# Minibinder design against an HTH hxlR-type domain-containing protein

Target, an HTH hxlR-type domain-containing protein: MRKCQTTFVSGIDAAIDVVGGKWKVLILWALSDGAKRFSELRRCLAGVSEKMLIQHLRELERDEVVHREVHHAVPPRVEYSLTGLGLSLIEALRPLGAWGCDHKTRLEEIRNGSASVAGGAAATSPSPAVPRSRTAPS

Starting minibinder: SSFSKLSKEYQELLIETGRLVEAQMLRILKEALESPDGGGALKKAIAAIKEYEEDYLDYVIMKIADANN

A model of the two together, with the target as the first chain:
């Protein structure tokens, strides 16, 4: 909650803030096919700690991207699901996922080739990023 | 995770819910042990008990997270 920005420079800034980091996107993907319990999410997300998953779910709930439902039973059954806003966010992320699928093998080859060629220091990275690119609102 | 950070009311709720869950799990186990289908009934009972344990722990995790909000 307290770490959230309350104002954003641009639309892309807002989107990045909401999905920030690998785990939040993976949580959204795991919920795209239906509601899941915390224990089910933990099993879907190999390597995430309980502490990290708890924190990310709280943040996604505060942003109203994820809904938490407590079904009255003994014991109570706690499930997490995507809200309408969460569903719209998954749809906005889908092209990015497709880009990843299209290029993951190439990216793996580039990183493996870079690792095996890294000793050839003659290849300066020619990419100073375009520095302070003009802040056009997006 | 700090159970001691929960209000006394929340602590009592979690403990009481846990007692109800334990009673239900023991009832399921007792029924399976008395079943003429022995091994099959016991296998189903163990699966059900694991499910109840997970639901209770998910609920506890949620309550602790809410208290730290």
């Amino acid at each position: 909650m307290r770490k959230c920005q309350t104002t954003f420079v641009s639309g892309i800034d807002a989107a990045i803030d909401v999905v920030g980091g690998k785990w939040k996107v993976l949580i959204l993907w795991a919920l795209s096919d239906g509601a899941k319990r915390f224990s089910e999410l933990r099993r879907c997300l190999a390597g995430v700690s309980e502490k990290m998953l708890i924190q990310h779910l709280r943040e996604l709930e505060r942003d109203e991207v994820v809904h938490r439902e407590v079904h009255h039973a003994v014991p109570p059954r706690v499930e997490y699901s995507l809200t309408g806003l969460g569903l719209s966010l998954i749809e906005a992320l889908r092209p990015l996922g497709a880009w990843g699928c299209d290029h993951k093998t190439r990216l793996e080859e580039i990183r493996n080739g870079s690792a095996s060629v890294a000793g050839g220091a003659a290849a300066t990275s020619p990419s100073p990023a375009v520095p302070r690119s003009r802040t056009a609102p997006s | 995770s700090s159970f001691s950070k929960l209000s006394k009311e929340y602590q009592e709720l979690l403990i009481e819910t846990g007692r109800l869950v334990e009673a239900q799990m023991l009832r399921i186990l007792k029924e399976a042990l008395e079943s003429p289908d022995g091994g099959g009934a016991l296998k189903k009972a163990i699966a059900a008990i694991k499910e109840y344990e997970e639901d209770y722990l998910d609920y506890v995790i949620m309550k602790i997270a809410d208290a730290n909000n």

All structures and outcomes here were computed rather than measured, and real binding may differ.

## The binder's acidic residues and the target's Pro75 loop

Round 1 made E51S+D58E in the starting design, which served as the initial reference. Versus that reference, the variant was predicted to be the weaker binder. On the binder's second helix, Glu51 had formed a salt bridge with target Arg37, while Asp58 had rested against target Phe38 and hydrogen-bonded to Ser39, including its backbone. The variant could not be placed reliably on the target. Serine removed a charge and the longer glutamate may have overshot target Ser39, but these effects were not separated.

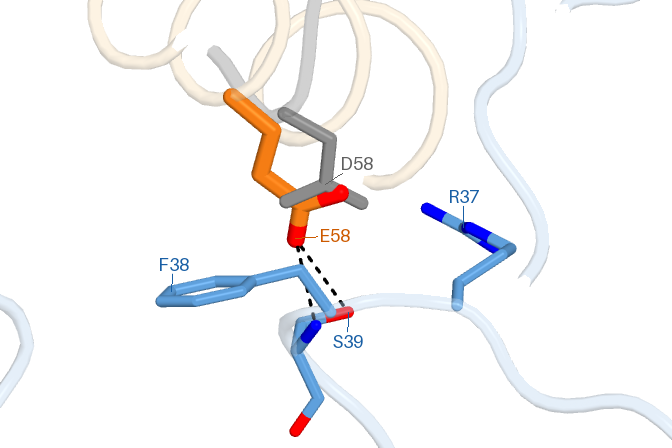
D58E beside target Arg37, Phe38 and Ser39, with the old side chain in gray, the new one in orange and target residues in blue. Each close-up shows one of several predicted models, with close polar atoms joined by dashes; the text goes by what most predictions agree on, which may be fewer bonds.

Round 2 tried L20Y+Y52W+N68S, and the prediction was an impairment. Binder Tyr52 had lain against target Pro75, whereas binder Leu20 and Asn68 had only grazed target Val74 and Arg58, respectively. No dependable arrangement emerged for the variant. The larger aromatic rings may have crowded the target's loop, though no single mutation could be blamed.

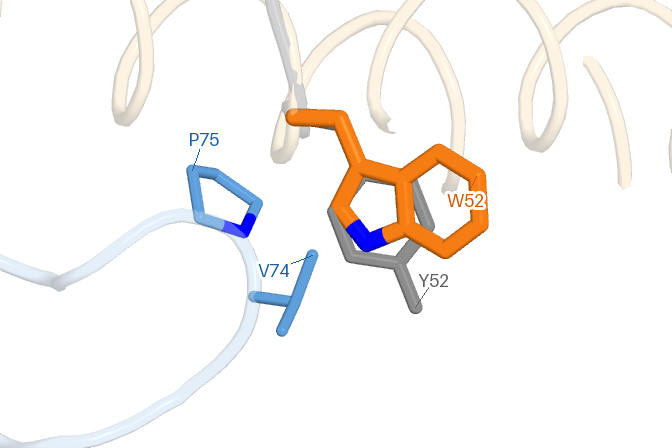
Y52W near target Val74 and Pro75, with the variant laid onto the earlier design's pose.

With E51N+D66G in round 3, the complex was expected to form less readily. The mutations removed the charges that had paired binder Glu51 with target Arg37 and binder Asp66 with target Arg68, and the variant's position was left uncertain. Lost attraction to the arginines was a plausible cause, as was glycine's tendency to loosen a helix.

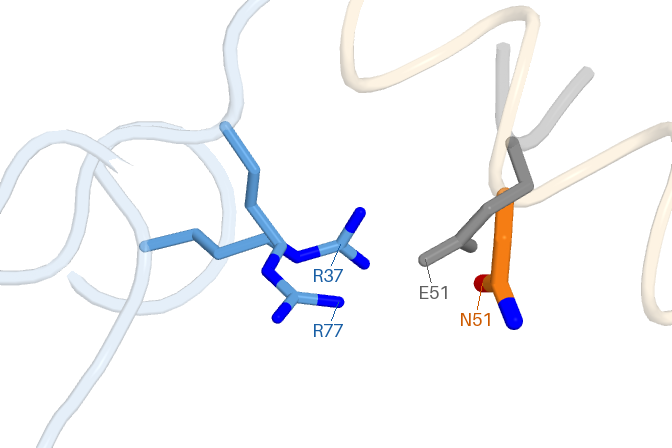
E51N with target Arg37 and Arg77.

Round 4 introduced L20Y+E54H+Y56K, giving a far weaker predicted binder than the reference. Binder Glu54 had formed salt bridges with target Arg37 and Arg43 and a hydrogen bond with Ser39. Binder Tyr56 had leaned on target Pro75, with binder Leu20 just reaching target Val74. The new contacts could not be read with confidence, but removing an acid and adding a lysine probably suited this arginine-rich surface poorly.

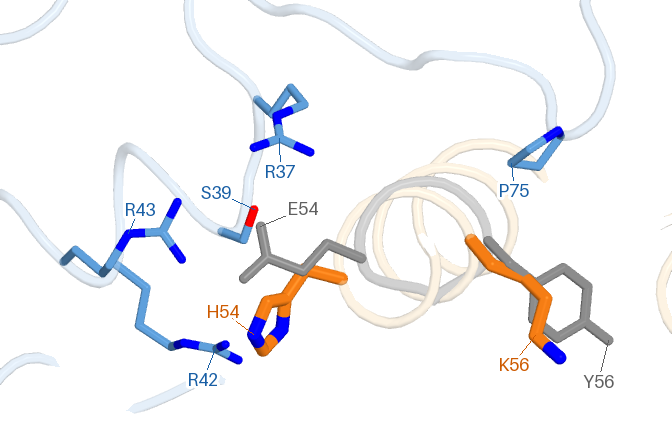
E54H+Y56K laid onto the earlier design's pose, with target Arg37, Ser39, Arg42, Arg43 and Pro75.

In round 5, the computed effect of I15R+Q24L+D55N was an impairment. Binder Ile15 had made no lasting contact, and Gln24 had only brushed target Val74. Binder Asp55 had done much more, pairing with target Arg37 and Arg77 while touching Pro75. Asparagine keeps roughly the shape of aspartate without its charge, making D55N a natural suspect, although it was not isolated and the variant had no trustworthy placement.

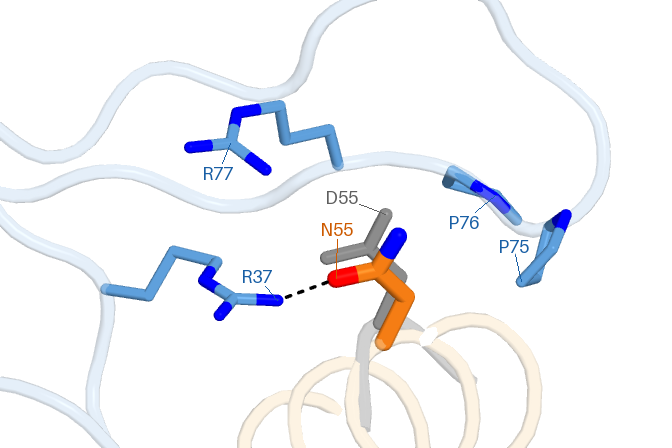
D55N among target Arg37, Pro75, Pro76 and Arg77.

When the binder underwent E51N+E54L in round 6, its complex was predicted to form less readily. Neither replacement could supply the negative charge that the glutamates had offered to target Arg37 and Arg43, and a leucine side chain could not hydrogen-bond to target Ser39. This chemistry may explain the result, but the bound geometry was unresolved. The starting design remained the reference.

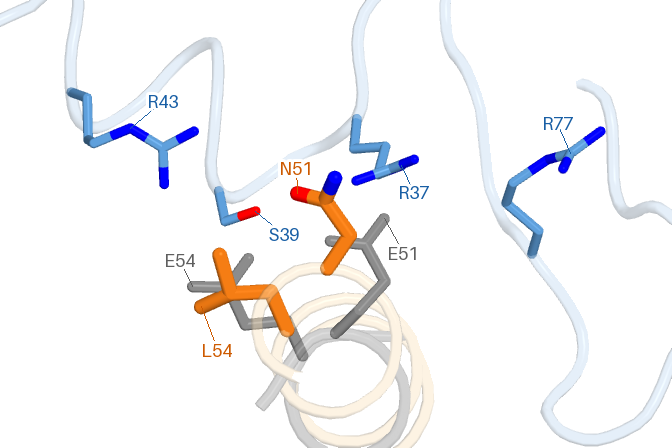
E51N+E54L facing target Arg37, Ser39, Arg43 and Arg77.

## The binder's C-terminus

Round 7 made N69D, and the variant was predicted to bind more strongly than the reference. Binder Asn69, at the end of the chain, had touched and hydrogen-bonded to target Arg58. Asp69 made only glancing contact with target Arg58 and Arg62, so direct contacts did not explain the gain. An added negative charge near these arginines may have helped at longer range. N69D was carried forward.

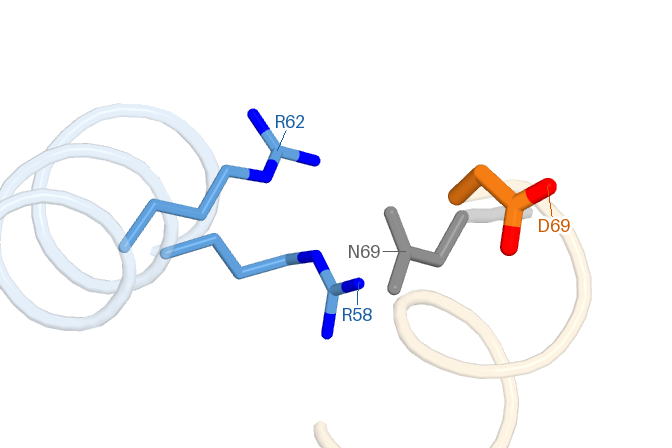
N69D near target Arg58 and Arg62.

## The nonpolar contacts and their charged rim

Round 8 tested V21I+I64F on the new reference, with a large impairment predicted. Binder Val21, on the first helix, had nestled against target Val74 and Pro75, while binder Ile64 had no persistent target contact. The variant found no convincing position. Isoleucine may have overfilled the space beside the target's loop, or phenylalanine may have disturbed the binder's own packing. Neither was kept.

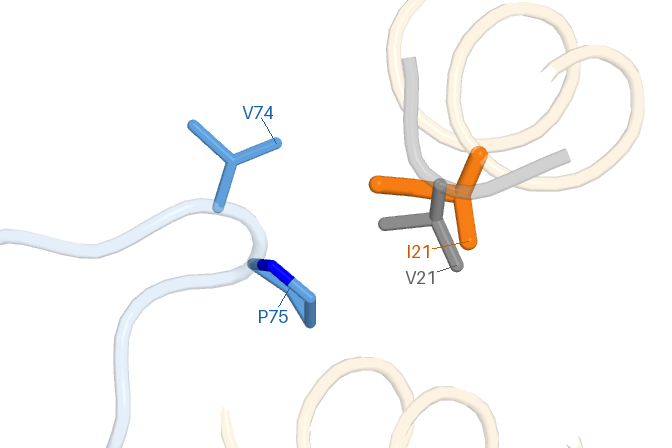
V21I beside target Val74 and Pro75.

After Y52M in round 9, the complex was expected to form more readily. Binder Met52 lay against target Pro75 as the tyrosine had, and elsewhere binder Glu51 lost its salt bridge with target Arg37. These contacts offered no clear explanation, though a slim, flexible side chain might fit around the proline better than a rigid aromatic ring. Y52M joined N69D in the reference.

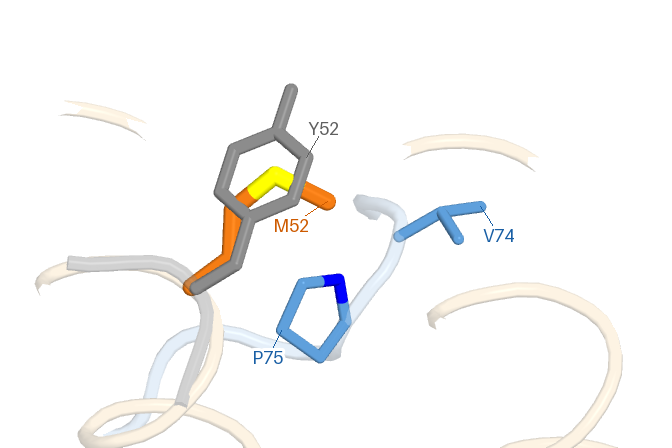
Y52M with target Val74 and Pro75.

Round 10 made Y56F, which was modelled as about as good a binder as the reference. Both rings rested on target Pro75, suggesting that the tyrosine hydroxyl contributed little to this nonpolar contact. The reference stayed as it was.

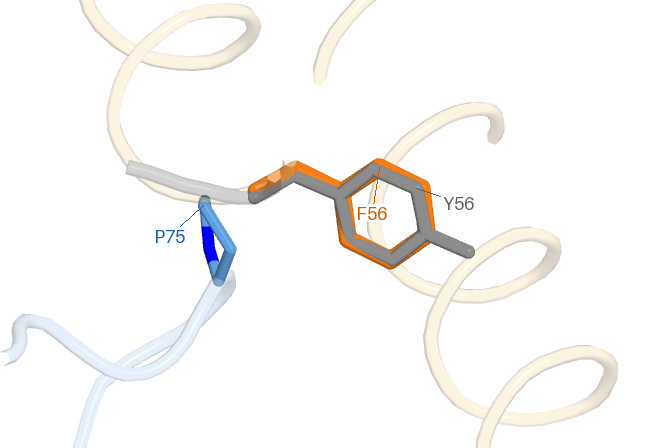
Y56F next to target Pro75.

In round 11, E51R was a predicted wash. Binder Glu51 had by then paired with target Arg77. Arg51 instead lay against target Arg37, bringing like charges close, and binder Asp55 lost its salt bridge with target Arg77. The contacts looked less favorable than the outcome, which suggested a tolerant position and hinted that the accompanying mutations had mattered more in rounds 1, 3 and 6. The reference kept Glu51.

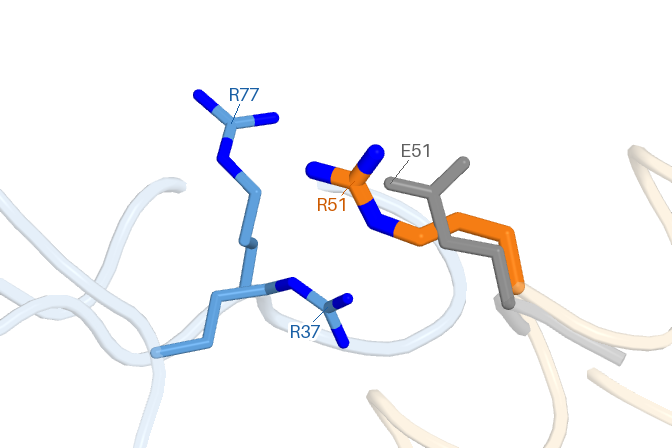
E51R with target Arg37 and Arg77.

With M62E+A65L in round 12, the complex was predicted to form far less readily. Binder Met62 had fitted against target Arg68, Val70 and Val78. Glu62 gave up the valines, instead touching target Ile54, forming a salt bridge with Arg68 and hydrogen-bonding to Tyr80. Binder Leu65 reached target Glu50 and Lys51 as well as Ile54, which the alanine had already contacted.

Meanwhile, binder Tyr59 lost target Val78, binder Ile61 lost target Ile54, and binder Asp66 lost its salt bridge with target Arg68. The new polar contacts apparently did not make up for the disrupted nonpolar patch, though either the charge or the added bulk could have been responsible. Both mutations were dropped.

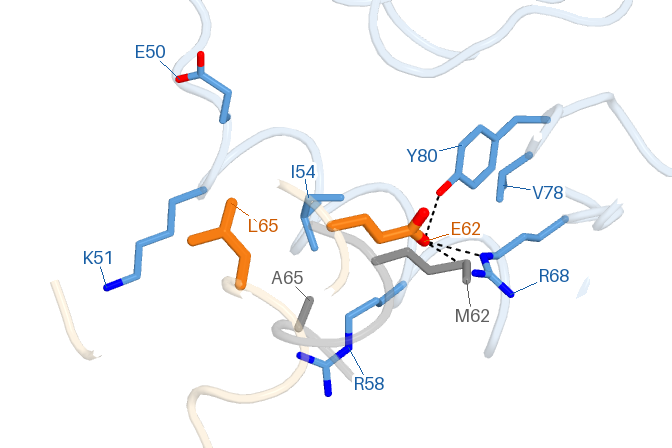
M62E+A65L among target Glu50, Lys51, Ile54, Arg58, Arg68, Val78 and Tyr80.

## The binder's first helix and target Val74

Round 13 combined Q24K+E53I+Y56F, and versus the reference this variant was the stronger predicted binder. Binder Gln24 had lacked a consistent contact, whereas Lys24 lay along target Val74 and hydrogen-bonded to its backbone. Binder position 53 had no steady partner before or after, Phe56 maintained the contact with target Pro75, and binder Glu54 eased away from target Ser39.

Since Y56F alone had been neutral, the lysine's reach to the target backbone was an attractive explanation, but an indirect contribution from E53I could not be excluded. All three mutations were carried forward.

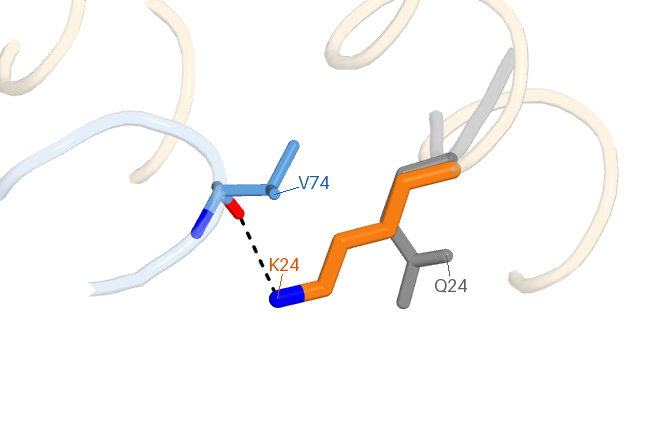
Q24K beside target Val74.

Round 14 applied Y10I+V21T, for a computed improvement. Binder position 10 had no regular target contact with either side chain, and Thr21 touched target Pro75 as the valine had. Binder Glu54 regained its contact with target Ser39, while binder Asp55 lost its own with target Pro75. Threonine is close to valine in size but more polar, and may have shifted the fit subtly. The contacts did not reveal which mutation helped, and both entered the reference.

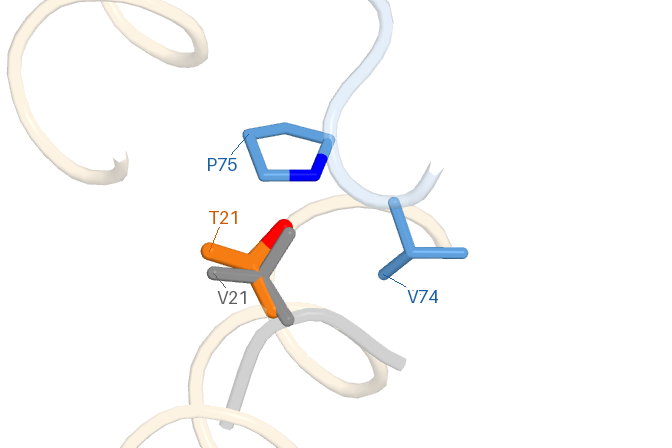
V21T near target Val74 and Pro75.

Following K24R in round 15, the complex was expected to form about as readily as before. Binder Arg24 kept the hydrogen bond to the backbone of target Val74 but lost the lysine's close fit against that residue. Either long hydrogen-bond donor therefore seemed adequate, and the reference retained Lys24.

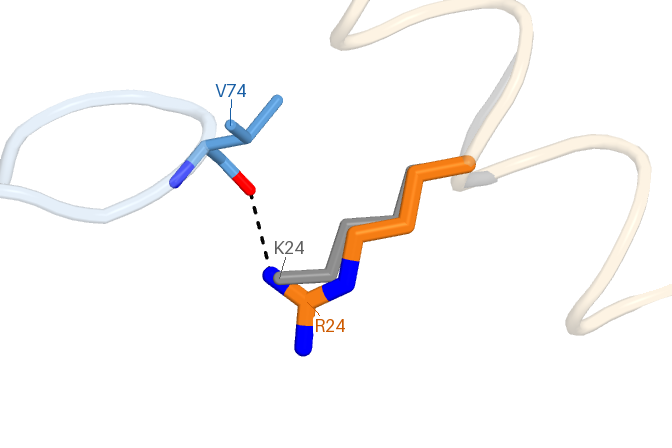
K24R with target Val74.

## The binder's second helix and the target's arginines

Round 16 made D66Q, which was predicted to bind more weakly than the reference. Binder Asp66 had formed salt bridges with target Arg58 and Arg68, whereas neutral Gln66 only skimmed Arg68. Binder Asp69 also lost its salt bridge with target Arg62, and binder Ala65 and Asp58 lost their snug contacts with target Ile54 and Ser39, respectively. The charge probably helped seat this end of the helix, consistent with round 3. Asp66 stayed in the binder.

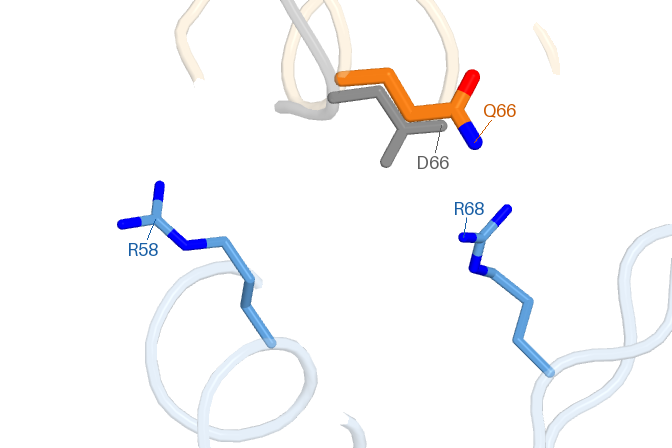
D66Q with target Arg58 and Arg68.

In round 17, the modelled effect of D58I was an impairment. Binder Ile58 still touched target Phe38 and also reached Val78, but it lacked the aspartate's hydrogen bonds to target Ser39. Binder Glu51 lost its salt bridge with target Arg77, as did binder Glu54 with target Arg37 and Arg43, although the backbone of binder Ala65 gained a hydrogen bond to target Arg58. A short carboxylate held at target Ser39 may have aligned the neighboring acids, an idea also compatible with round 1. The mutation was not kept.

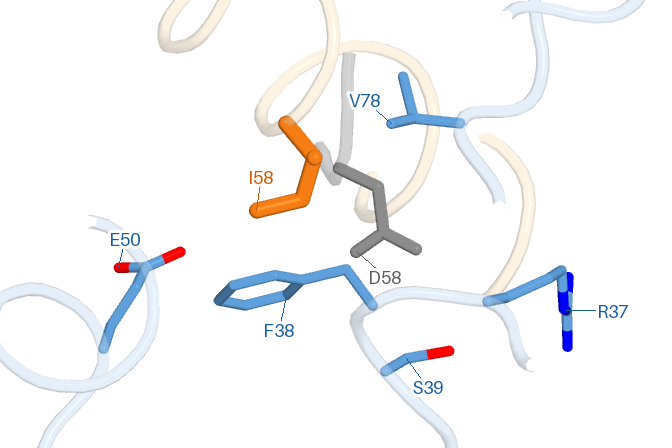
D58I among target Arg37, Phe38, Ser39, Glu50 and Val78.

When the binder underwent E54V in round 18, its complex was predicted to form less readily. Binder Glu54 had paired with target Arg37 and Arg43 and lain against Ser39, while the short, uncharged valine scarcely reached Arg37 and Ser39. Binder Glu51 also lost its salt bridge with target Arg77, and binder Asp58 sat less closely against target Ser39. Together with rounds 4 and 6, this suggested a need for negative charge here. The reference was unchanged.

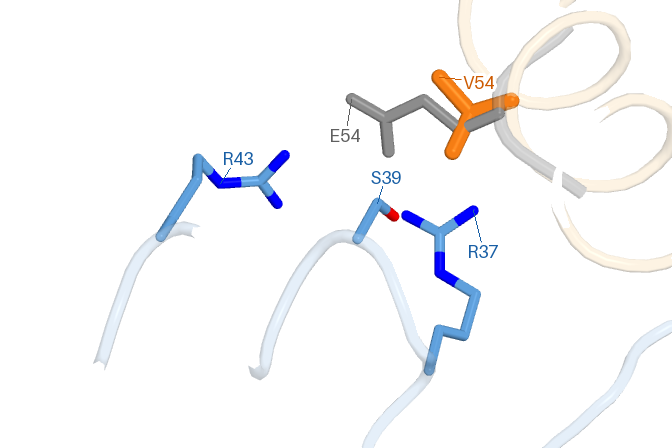
E54V facing target Arg37, Ser39 and Arg43.

## The whole interface

The best design was the one from round 14, carrying Y10I+V21T+Q24K+Y52M+E53I+Y56F+N69D. It was predicted to be a far better binder than the starting design, and its interface was modelled with confidence.

Final sequence: SSFSKLSKEIQELLIETGRLTEAKMLRILKEALESPDGGGALKKAIAAIKEMIEDFLDYVIMKIADAND

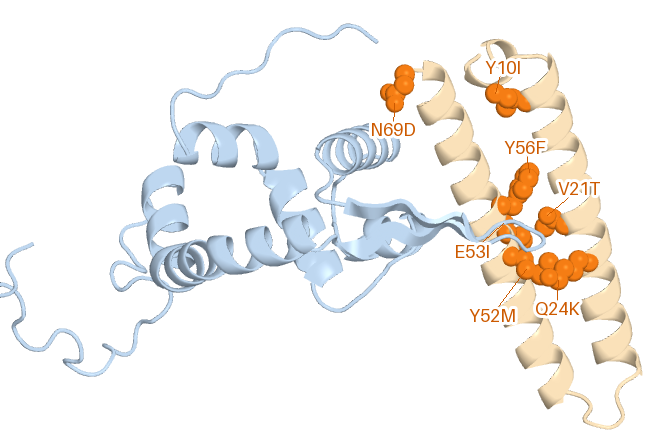
The final complex, with the target in pale blue, the binder in pale orange and side chains that differ from the start as orange spheres.

The predictions favored a line of acids along the binder's second helix and C-terminus, facing the target's arginines. Single mutations gave the clearest support to binder Glu54 at target Arg37 and Arg43, binder Asp58 at target Ser39, and binder Asp66 at target Arg58 and Arg68. Binder Asp69 also helped, and in the final model it formed salt bridges with target Arg58 and Arg62. Binder Asp55 paired with target Arg37 and Arg77 but was never mutated alone, while binder position 51 tolerated even a charge reversal.

The favored designs also covered the target's nonpolar surface. Binder Thr21, Met52 and Phe56 gathered around target Pro75, with methionine preferred to tyrosine at 52 and either phenylalanine or tyrosine acceptable at 56. Binder Thr17 and Tyr59 met target Pro76, binder Tyr59 and Met62 covered target Val78, and binder Ile61 and Ala65 rested on target Ile54. At binder position 24, lysine or arginine supplied a hydrogen bond to the backbone of target Val74.

The predictions argued against neutral replacements at binder positions 54, 58 and 66. With less certainty, because the mutations came in combinations, they also disfavored lengthening Asp58, neutralizing Asp55, adding bulk at binder positions 21, 52 or 65, and putting a charge into the nonpolar contacts at 56 or 62.